# Mutational analysis of a nanobody designed against a Pseudomonadaceae LexA family protein

Target, a LexA family protein from Pseudomonadaceae: MLTQLPHLSLSQIPLPLQLCKLKAGFPSPALDYVEDRLTLNDVVKLDPRYCYLCQIDGDSMIDFGIHPGDVAVISRKEPARPGKIVVISIDGQNTLKLLSEDDHGPVLLAGNSAYKPIRPGDGEEWVFHGVLIACTRLF

Starting nanobody (VHH): QLQLVESGGGLVQAGGSMRLSCAASGSISGYYMGWHRQAPGKQRELVAAIRGDSTKYDDSVKGRFTISRDNTKNTVYLQMNSLKVEDTAVYYCARTSFRNWDLGAYWGQGTQVTVSS

Predicted structure:
């Protein structure tokens, strides 16, 4: 399940990106530092003309590292292709699925073995609402 | 990657007929297939769609155009009769898994149809 977030304010202040390698262990190599000025929108490739945010409300995609409470960035500009995780409506409910296909046509897959693949049935309509391009989590 | 190749376009006199073909490089079974058109300076619009035995037509072409398919040849057709000058456009074949055609579709390169008076 997904809930679109209607009034998200994003930071207007660019933050420095420190390009350093963080490693467990020793000795550390010399750090290469390239200062750059990025907003969080740049890091997650959020373009408010084409993107919206959804909060994840289910466990059907846990094998892809998508967990309840995550905030997903959804693009209306990215084409839906096999291998992409898509937001779709089935029977009036929005959900995330991996878009796939076989010799019999399109297939929607969960990232959780508790959920069965979905194939189009007679009269069943899938409405496309965008492609998942990023997922963020607060700890 | 799926490819769609349209053919059969060209110049035709008003009142005439033309048949467009769209050959797909993969299966069309289980998908929505459709013909869209774009006249100069206008938005691309759906002309006709088919999935299984179900068809849909824009009101401006009902009774004049017929969409059909051959799943064994992975080919979709658009028979266009009683052509009018306003039917002049580039016609695009599309395949999608979704009821809406936005970025969920594969698109062909298009074939020009020109109807002269």
């Amino acid at each position: 399940m997904l809930t679109q977030l209607p009034h998200l304010s994003l930071s207007q202040i660019p933050l420095p990106l420190q390009l350093c390698k963080l490693k467990a262990g020793f000795p550390s190599p010399a750090l290469d530092y390239v200062e750059d000025r990025l907003t969080l929108n740049d890091v997650v490739k959020l373009d408010p003309r084409y993107c919206y945010l959804c909060q994840i409300d289910g466990d059907s995609m846990i094998d892809f590292g998508i967990h309840p409470g995550d905030v997903a960035v959804i693009s209306r500009k990215e084409p839906a292709r096999p291998g992409k995780i898509v937001v779709i409506s089935i029977d009036g409910q929005n959900t995330l699925k991996l878009l796939s296909e076989d010799d019999h046509g399109p297939v929607l897959l969960a990232g959780n073995s508790a959920y069965k693949p979905i194939r189009p049935g007679d009269g069943e309509e899938w409405v496309f609402h965008g492609v998942l391009i990023a997922c963020t989590r607060l700890f | 990657q799926l490819q769609l190749v349209e053919s059969g376009g060209g110049l035709v006199q008003a009142g005439g007929s033309m048949r467009l073909s769209c050959a797909a490089s993969g299966s069309i079974s289980g998908y929505y297939m459709g013909w869209h058109r774009q006249a100069p300076g206008k938005q691309r619009e759906l002309v006709a769609a088919i999935r299984g035995d179900s068809t849909k037509y824009d009101d401006s072409v009902k009774g004049r155009f017929t969409i059909s398919r051959d799943n064994t040849k992975n080919t979709v057709y658009l028979q266009m009769n009683s052509l009018k000058v306003e039917d002049t456009a580039v016609y695009y074949c599309a395949r999608t898994s979704f009821r809406n055609w936005d970025l969920g579709a594969y698109w062909g390169q298009g074939t020009q149809v020109t109807v002269s008076s």

The starting nanobody met the target's strands and loops mainly through CDR3. Binder F98 lay in a hydrophobic patch formed by target A80, I88, L99, W126 and F128, while binder R99 and N100 ran along the target strand from E125 to F128. Binder Y31, in CDR1, and R95 both engaged target E101, and the end of CDR3 rested against the target loop bearing K77 and R81.

All structures and binding outcomes described here were predicted computationally, and none was measured. Residues are numbered sequentially along each chain, not by an antibody scheme.

## 1. F98L and N100D

Predicted binding was weaker with the CDR3 mutations F98L and N100D than for the starting design. The leucine reached target V86 but gave up A80, I88 and W126, and the aspartate lost target V127 and the hydrogen bond to the F128 backbone. The salt bridge from binder R95 to target E101 also disappeared. New hydrogen bonds elsewhere apparently did not compensate.

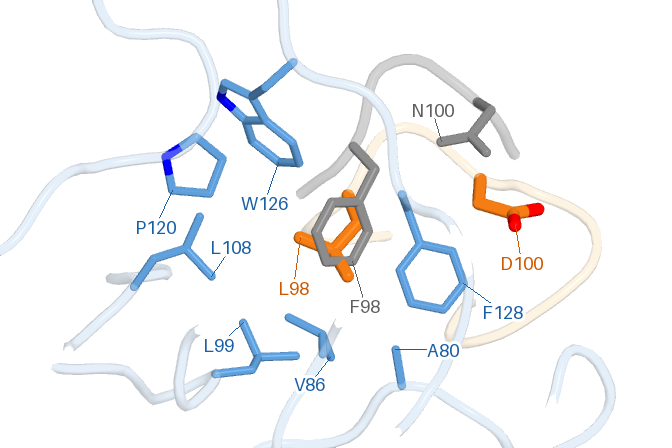
F98L and N100D, with old side chains in gray, new ones in orange and target residues, including V86, L99 and F128, in blue. Throughout, dashed lines are the polar contacts of just the one model drawn; the text counts only contacts that most of the models share.

## 2. G104V

G104V, in CDR3, produced a large predicted loss. The glycine had only grazed target A80 and F128; valine packed against both and made a backbone hydrogen bond to target R81. However, binder S97 lost target W126 and binder N100 lost target V127, suggesting that the branched side chain displaced the rest of the loop.

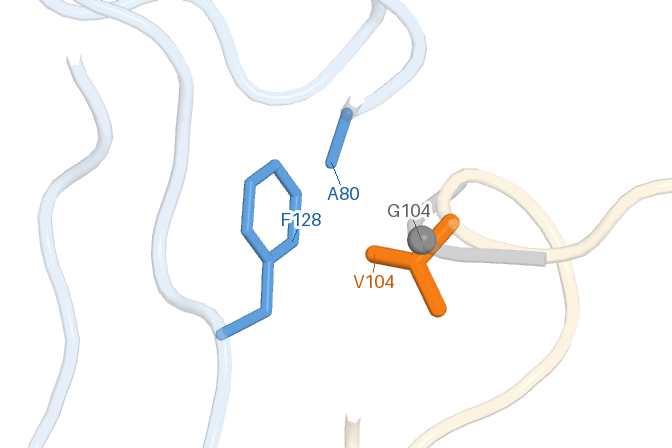
G104V beside target A80 and F128.

## 3. N100E

The CDR3 mutation N100E was predicted to be tolerated, without a gain, and was not retained. Glutamate preserved the contact with target V127 and the hydrogen bond to the F128 backbone, although packing against F128 was lost. Binder R99 also lost its salt bridge to target E125, at little apparent cost.

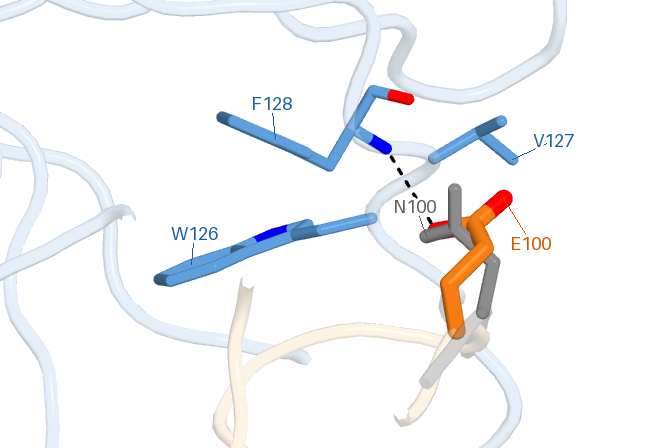
N100E with target W126, V127 and F128.

## 4. F98M

The CDR3 mutant F98M was expected to be a much weaker binder. It could not be placed reliably on the target, so its contacts were unknown. Methionine is hydrophobic, but its flexible chain may be a poor substitute for a flat ring against target W126 and F128.

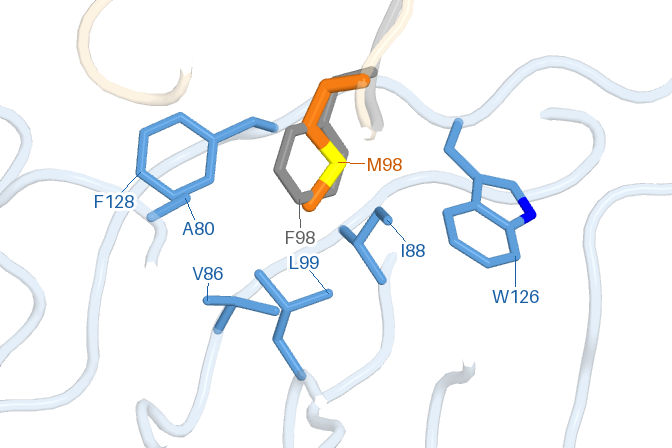
F98M with target A80, I88, L99, W126 and F128.

## 5. F98L

F98L alone was predicted to be highly damaging. No dependable binding arrangement emerged; leucine is probably too small to cover the patch that phenylalanine had spanned. The loss exceeded that of mutant 1, which also carried N100D, a difference the contacts did not explain.

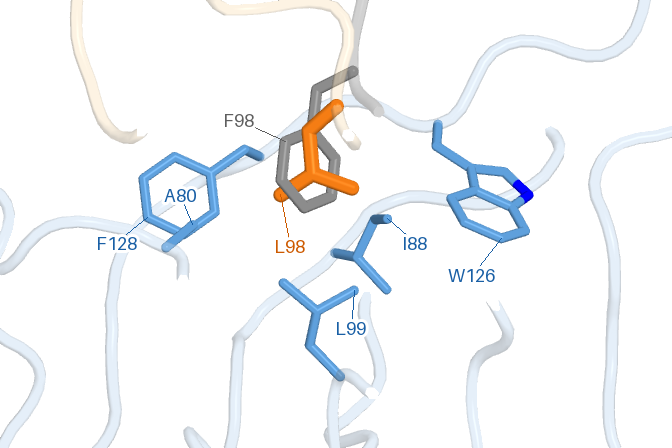
F98L with target A80, I88, L99, W126 and F128.

## 6. F98Y

With F98Y, predicted binding was much weaker. Tyrosine kept target A80, W126 and F128 but no longer reached I88 or L99, and binder L103 lost its backbone hydrogen bond with target A80. A hydroxyl is costly to bury among nonpolar side chains and may have kept the ring from seating fully.

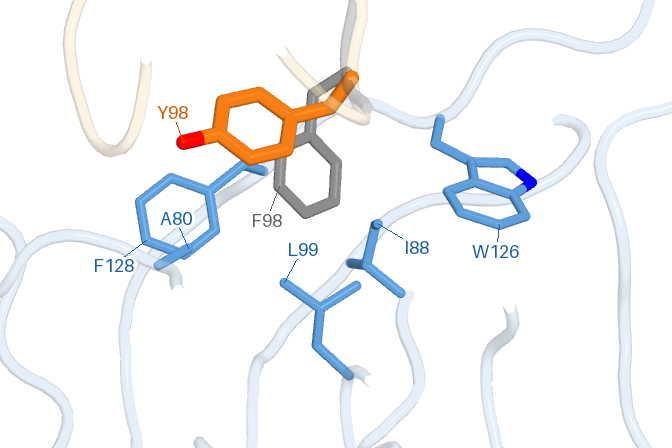
F98Y among target A80, I88, L99, W126 and F128.

## 7. F98P

F98P gave a large predicted loss, and the position of the nanobody on the target became uncertain. Proline removes the aromatic ring and restricts the backbone, which could also have disturbed the adjacent pairing of binder R99 with target W126.

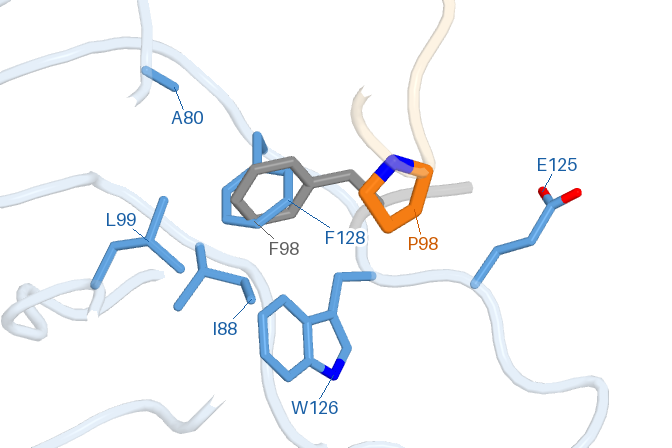
F98P with target I88, L99, E125, W126 and F128.

## 8. G30W and Y32K

Together, G30W and Y32K in CDR1 were predicted to be severely damaging. Binder G30 had lightly brushed target H104, P106 and P120, as binder Y32 had target E124 and E125. The mutant yielded no trustworthy complex, so crowding by tryptophan could not be distinguished from the effect of replacing tyrosine.

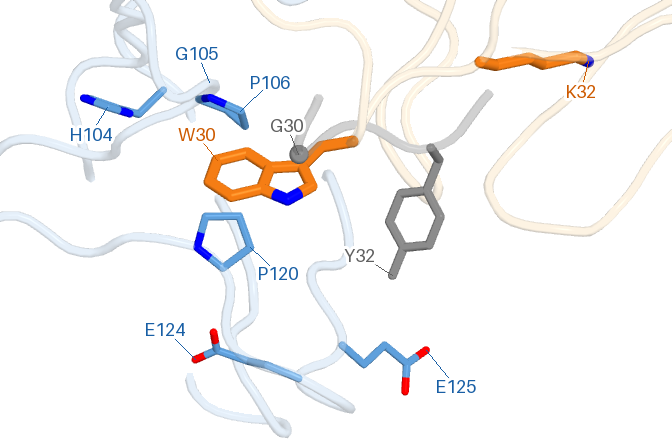
G30W and Y32K with target H104, P106, P120, E124 and E125.

## 9. F98L and N100T

Combining F98L with N100T made predicted binding much weaker. Leucine lost target A80 and I88, while threonine lost target V127 and the hydrogen bond to the F128 backbone. Binder R99 also ceased to pair with the target W126 backbone. New polar contacts, including a salt bridge from binder R51 to target D122, did not rescue the mutant.

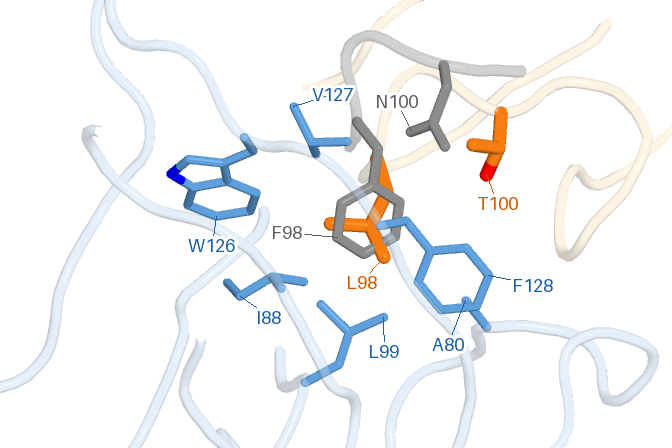
F98L and N100T with target A80, I88, L99 and W126 to F128.

## 10. D53S

D53S, in CDR2, brought a predicted gain, and this mutant replaced the starting nanobody as the best design so far. The aspartate had made no stable target contact, and serine only skimmed target D122. Removing a negative charge near this acidic loop plausibly relieved repulsion. CDR3 contacts shifted too: binder D102 gained packing against target F128 and a hydrogen bond to the A80 backbone, while binder L103 and A105 lost their backbone hydrogen bonds to the target.

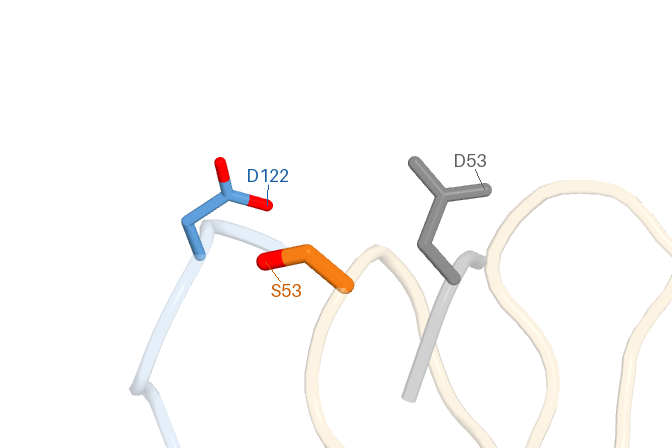
D53S near target D122.

## 11. S97A and L103H

Adding the CDR3 mutations S97A and L103H to the D53S design left predicted binding essentially unchanged, and neither was kept. Alanine retained target P106 and added W126. Histidine gave up target P79 but formed hydrogen bonds with the K77 and A80 backbones. These additions may have been offset by binder R51 losing target P120 and E124, and binder D102 losing target A80.

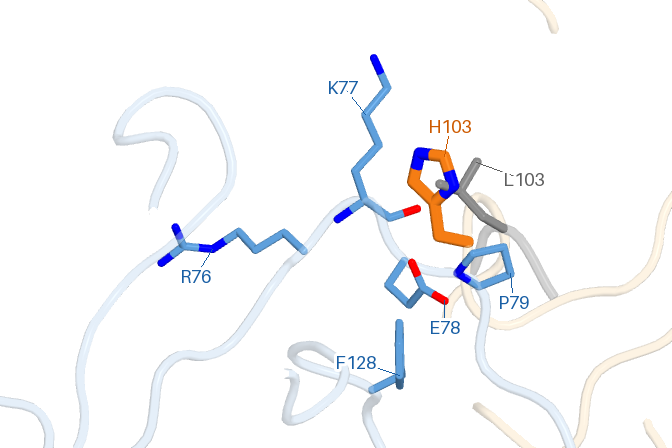
L103H with target R76 to P79 and F128.

## 12. R99G

R99G, in CDR3, was predicted to be neutral and was not carried forward. The packing and salt bridge with target E125 went with the arginine side chain, but the backbone hydrogen bond with target W126 survived. The main chain therefore seemed to be the useful part of this residue.

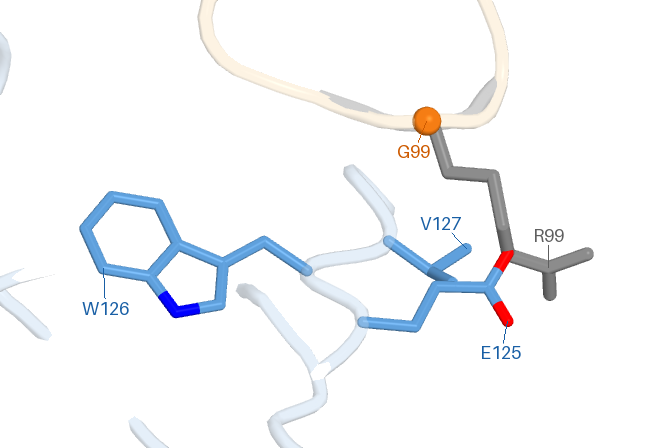
R99G alongside target E125, W126 and V127.

## 13. S27R and F98L

The mutant carrying S27R in CDR1 and F98L in CDR3 was expected to be a far weaker binder than the D53S design. Arginine packed against target D103, which serine had scarcely reached, and hydrogen-bonded to its backbone. Leucine, however, held only target W126 and F128, and binder R99 lost its backbone pairing. F98L was the likelier cause, given its effect alone in mutant 5.

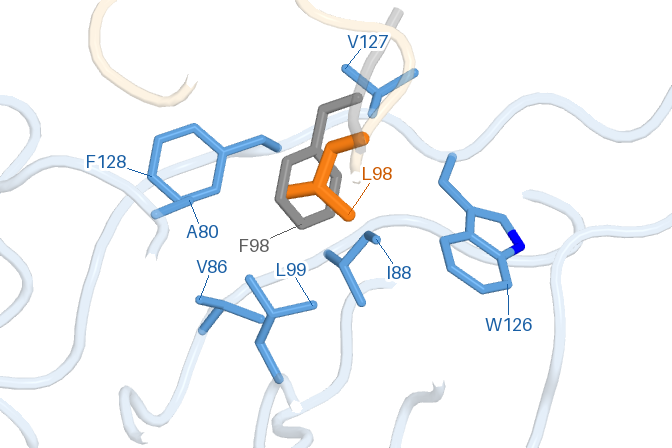
F98L with target A80, V86, I88, L99 and W126 to F128.

## 14. R99D

R99D led to a predicted loss. The backbone hydrogen bond with target W126 persisted, but a carboxylate now lay close to target E125, and binder D102 lost its bond to target A80. Since glycine had been tolerated here, charge repulsion was a more plausible explanation than the missing salt bridge.

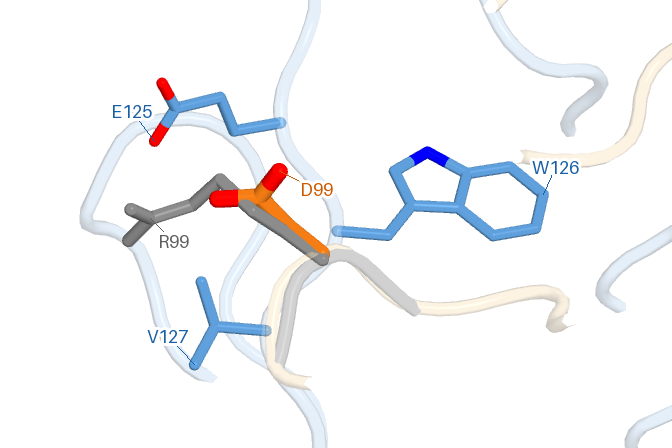
R99D alongside target E125, W126 and V127.

## 15. S97F

Predicted binding was stronger with the CDR3 mutation S97F, which joined D53S in the best design so far. Serine had packed only against target P106, whereas phenylalanine also reached target P82, L99 and E101, with no contacts lost elsewhere. The ring appeared to fill unused space, extending the hydrophobic contact made by binder F98.

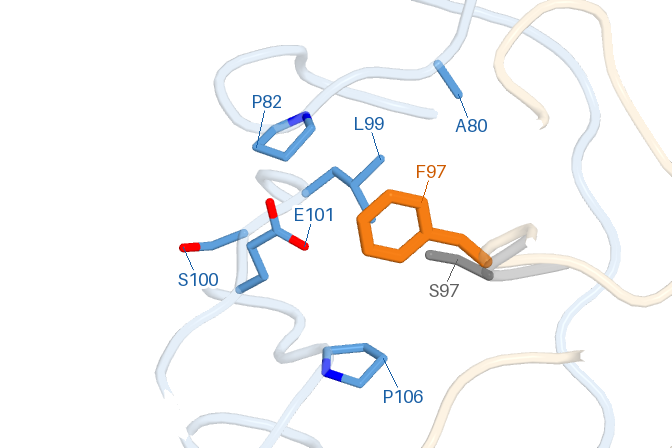
S97F with target P82, L99, E101 and P106.

## 16. Y31A

Y31A, in CDR1, was predicted to be very damaging to the D53S/S97F design. Tyrosine had hydrogen-bonded to target E101 and lain against G105 and P106; alanine made no lasting contact. Binder Y32, F97 and D102 also lost contacts with target W126, P82 and A80, respectively, so the tyrosine may have helped position the wider interface.

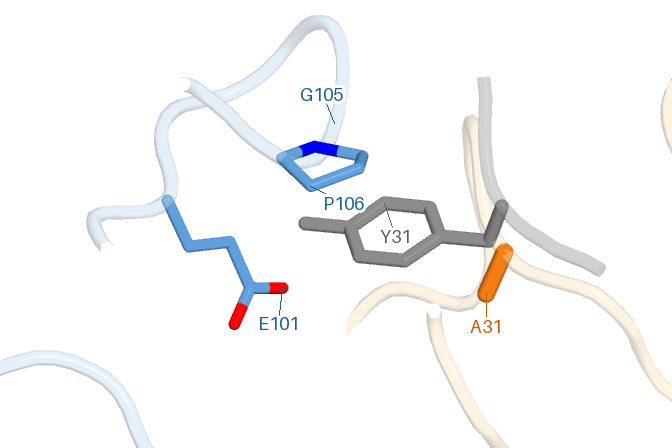
Y31A with target E101, G105 and P106.

## 17. G52M and S54R

With G52M and S54R in CDR2, the nanobody was expected to be a stronger binder, and it became the best design so far. Neither original residue had engaged the target consistently. Methionine now lay along target P120, G121 and D122, and arginine against G123. Binder S53 gained hydrogen bonds to target D122 and binder R51 reached target W126, although binder D102 lost its bond to target A80. The long side chains probably suited this exposed, acidic loop, but arginine formed no salt bridge, and neither mutation was tested alone.

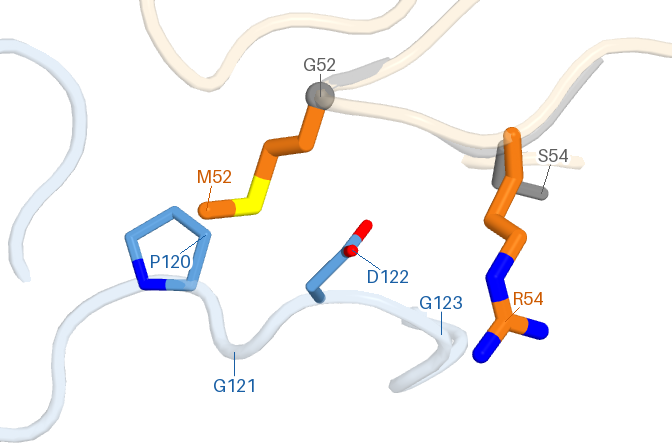
G52M and S54R with target P120, G121, D122 and G123.

## 18. F98Y

Introduced into the design with the remodelled CDR2, F98Y weakened predicted binding and was not retained. Tyrosine picked up target V127 but again lost I88 and L99. The penalty was smaller than in mutant 6, yet still consistent with a hydroxyl being unwelcome in this patch.

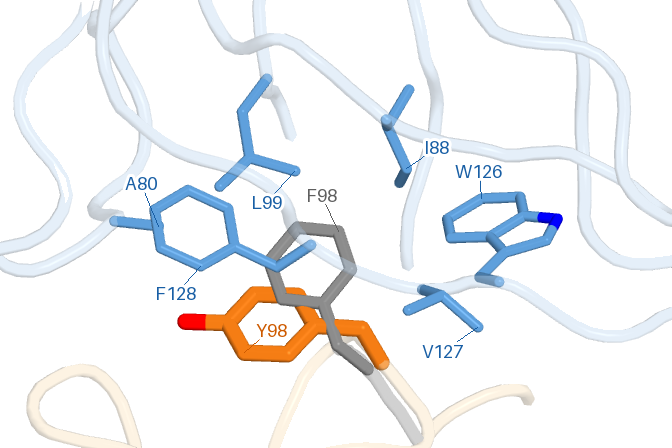
F98Y with target A80, I88, L99 and W126 to F128.

## Final design

The best design overall carried G52M, D53S, S54R and S97F. Its predicted binding was much stronger than that of the starting nanobody, and its interface was modelled with confidence.

Final nanobody: QLQLVESGGGLVQAGGSMRLSCAASGSISGYYMGWHRQAPGKQRELVAAIRMSRTKYDDSVKGRFTISRDNTKNTVYLQMNSLKVEDTAVYYCARTFFRNWDLGAYWGQGTQVTVSS

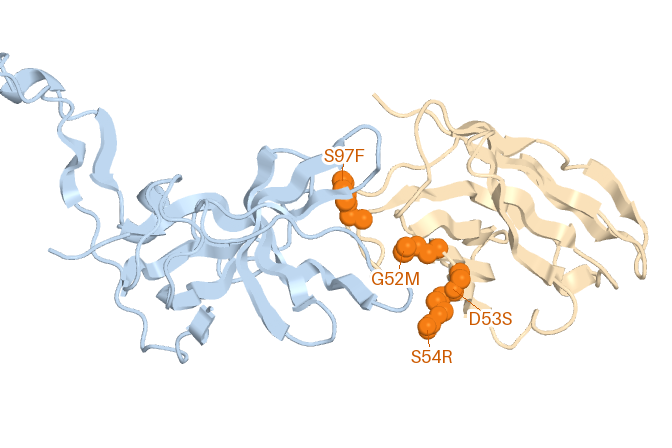
The whole final complex, with the target in pale blue, the binder in pale orange and side chains that differ from the start as orange spheres.

## What this target wants from a binder

The predictions favored an aromatic core: phenylalanine at binder position 98 against target A80, I88, L99, W126 and F128, another at 97 toward target P82 and P106, and tyrosine at 31 bonded to target E101. Around it, the final design kept the salt bridge from binder R95 to target E101 and hydrogen bonds from binder positions 99 and 100 to the backbone of the target strand. Side chains there were less constrained, with arginine or glycine accepted at 99 and asparagine or glutamate at 100. Facing the target loop from P120 to G123, the predictions favored a small, uncharged polar residue at binder 53, flanked by methionine and arginine as a pair.

They disfavored every replacement tried for binder F98, even tyrosine, as well as alanine at 31, valine in place of G104, and G30W combined with Y32K. They also argued against aspartate at binder 53 or 99, near the target's acidic D122 and E125. Contacts added at the periphery did not make up for disturbing the aromatic core.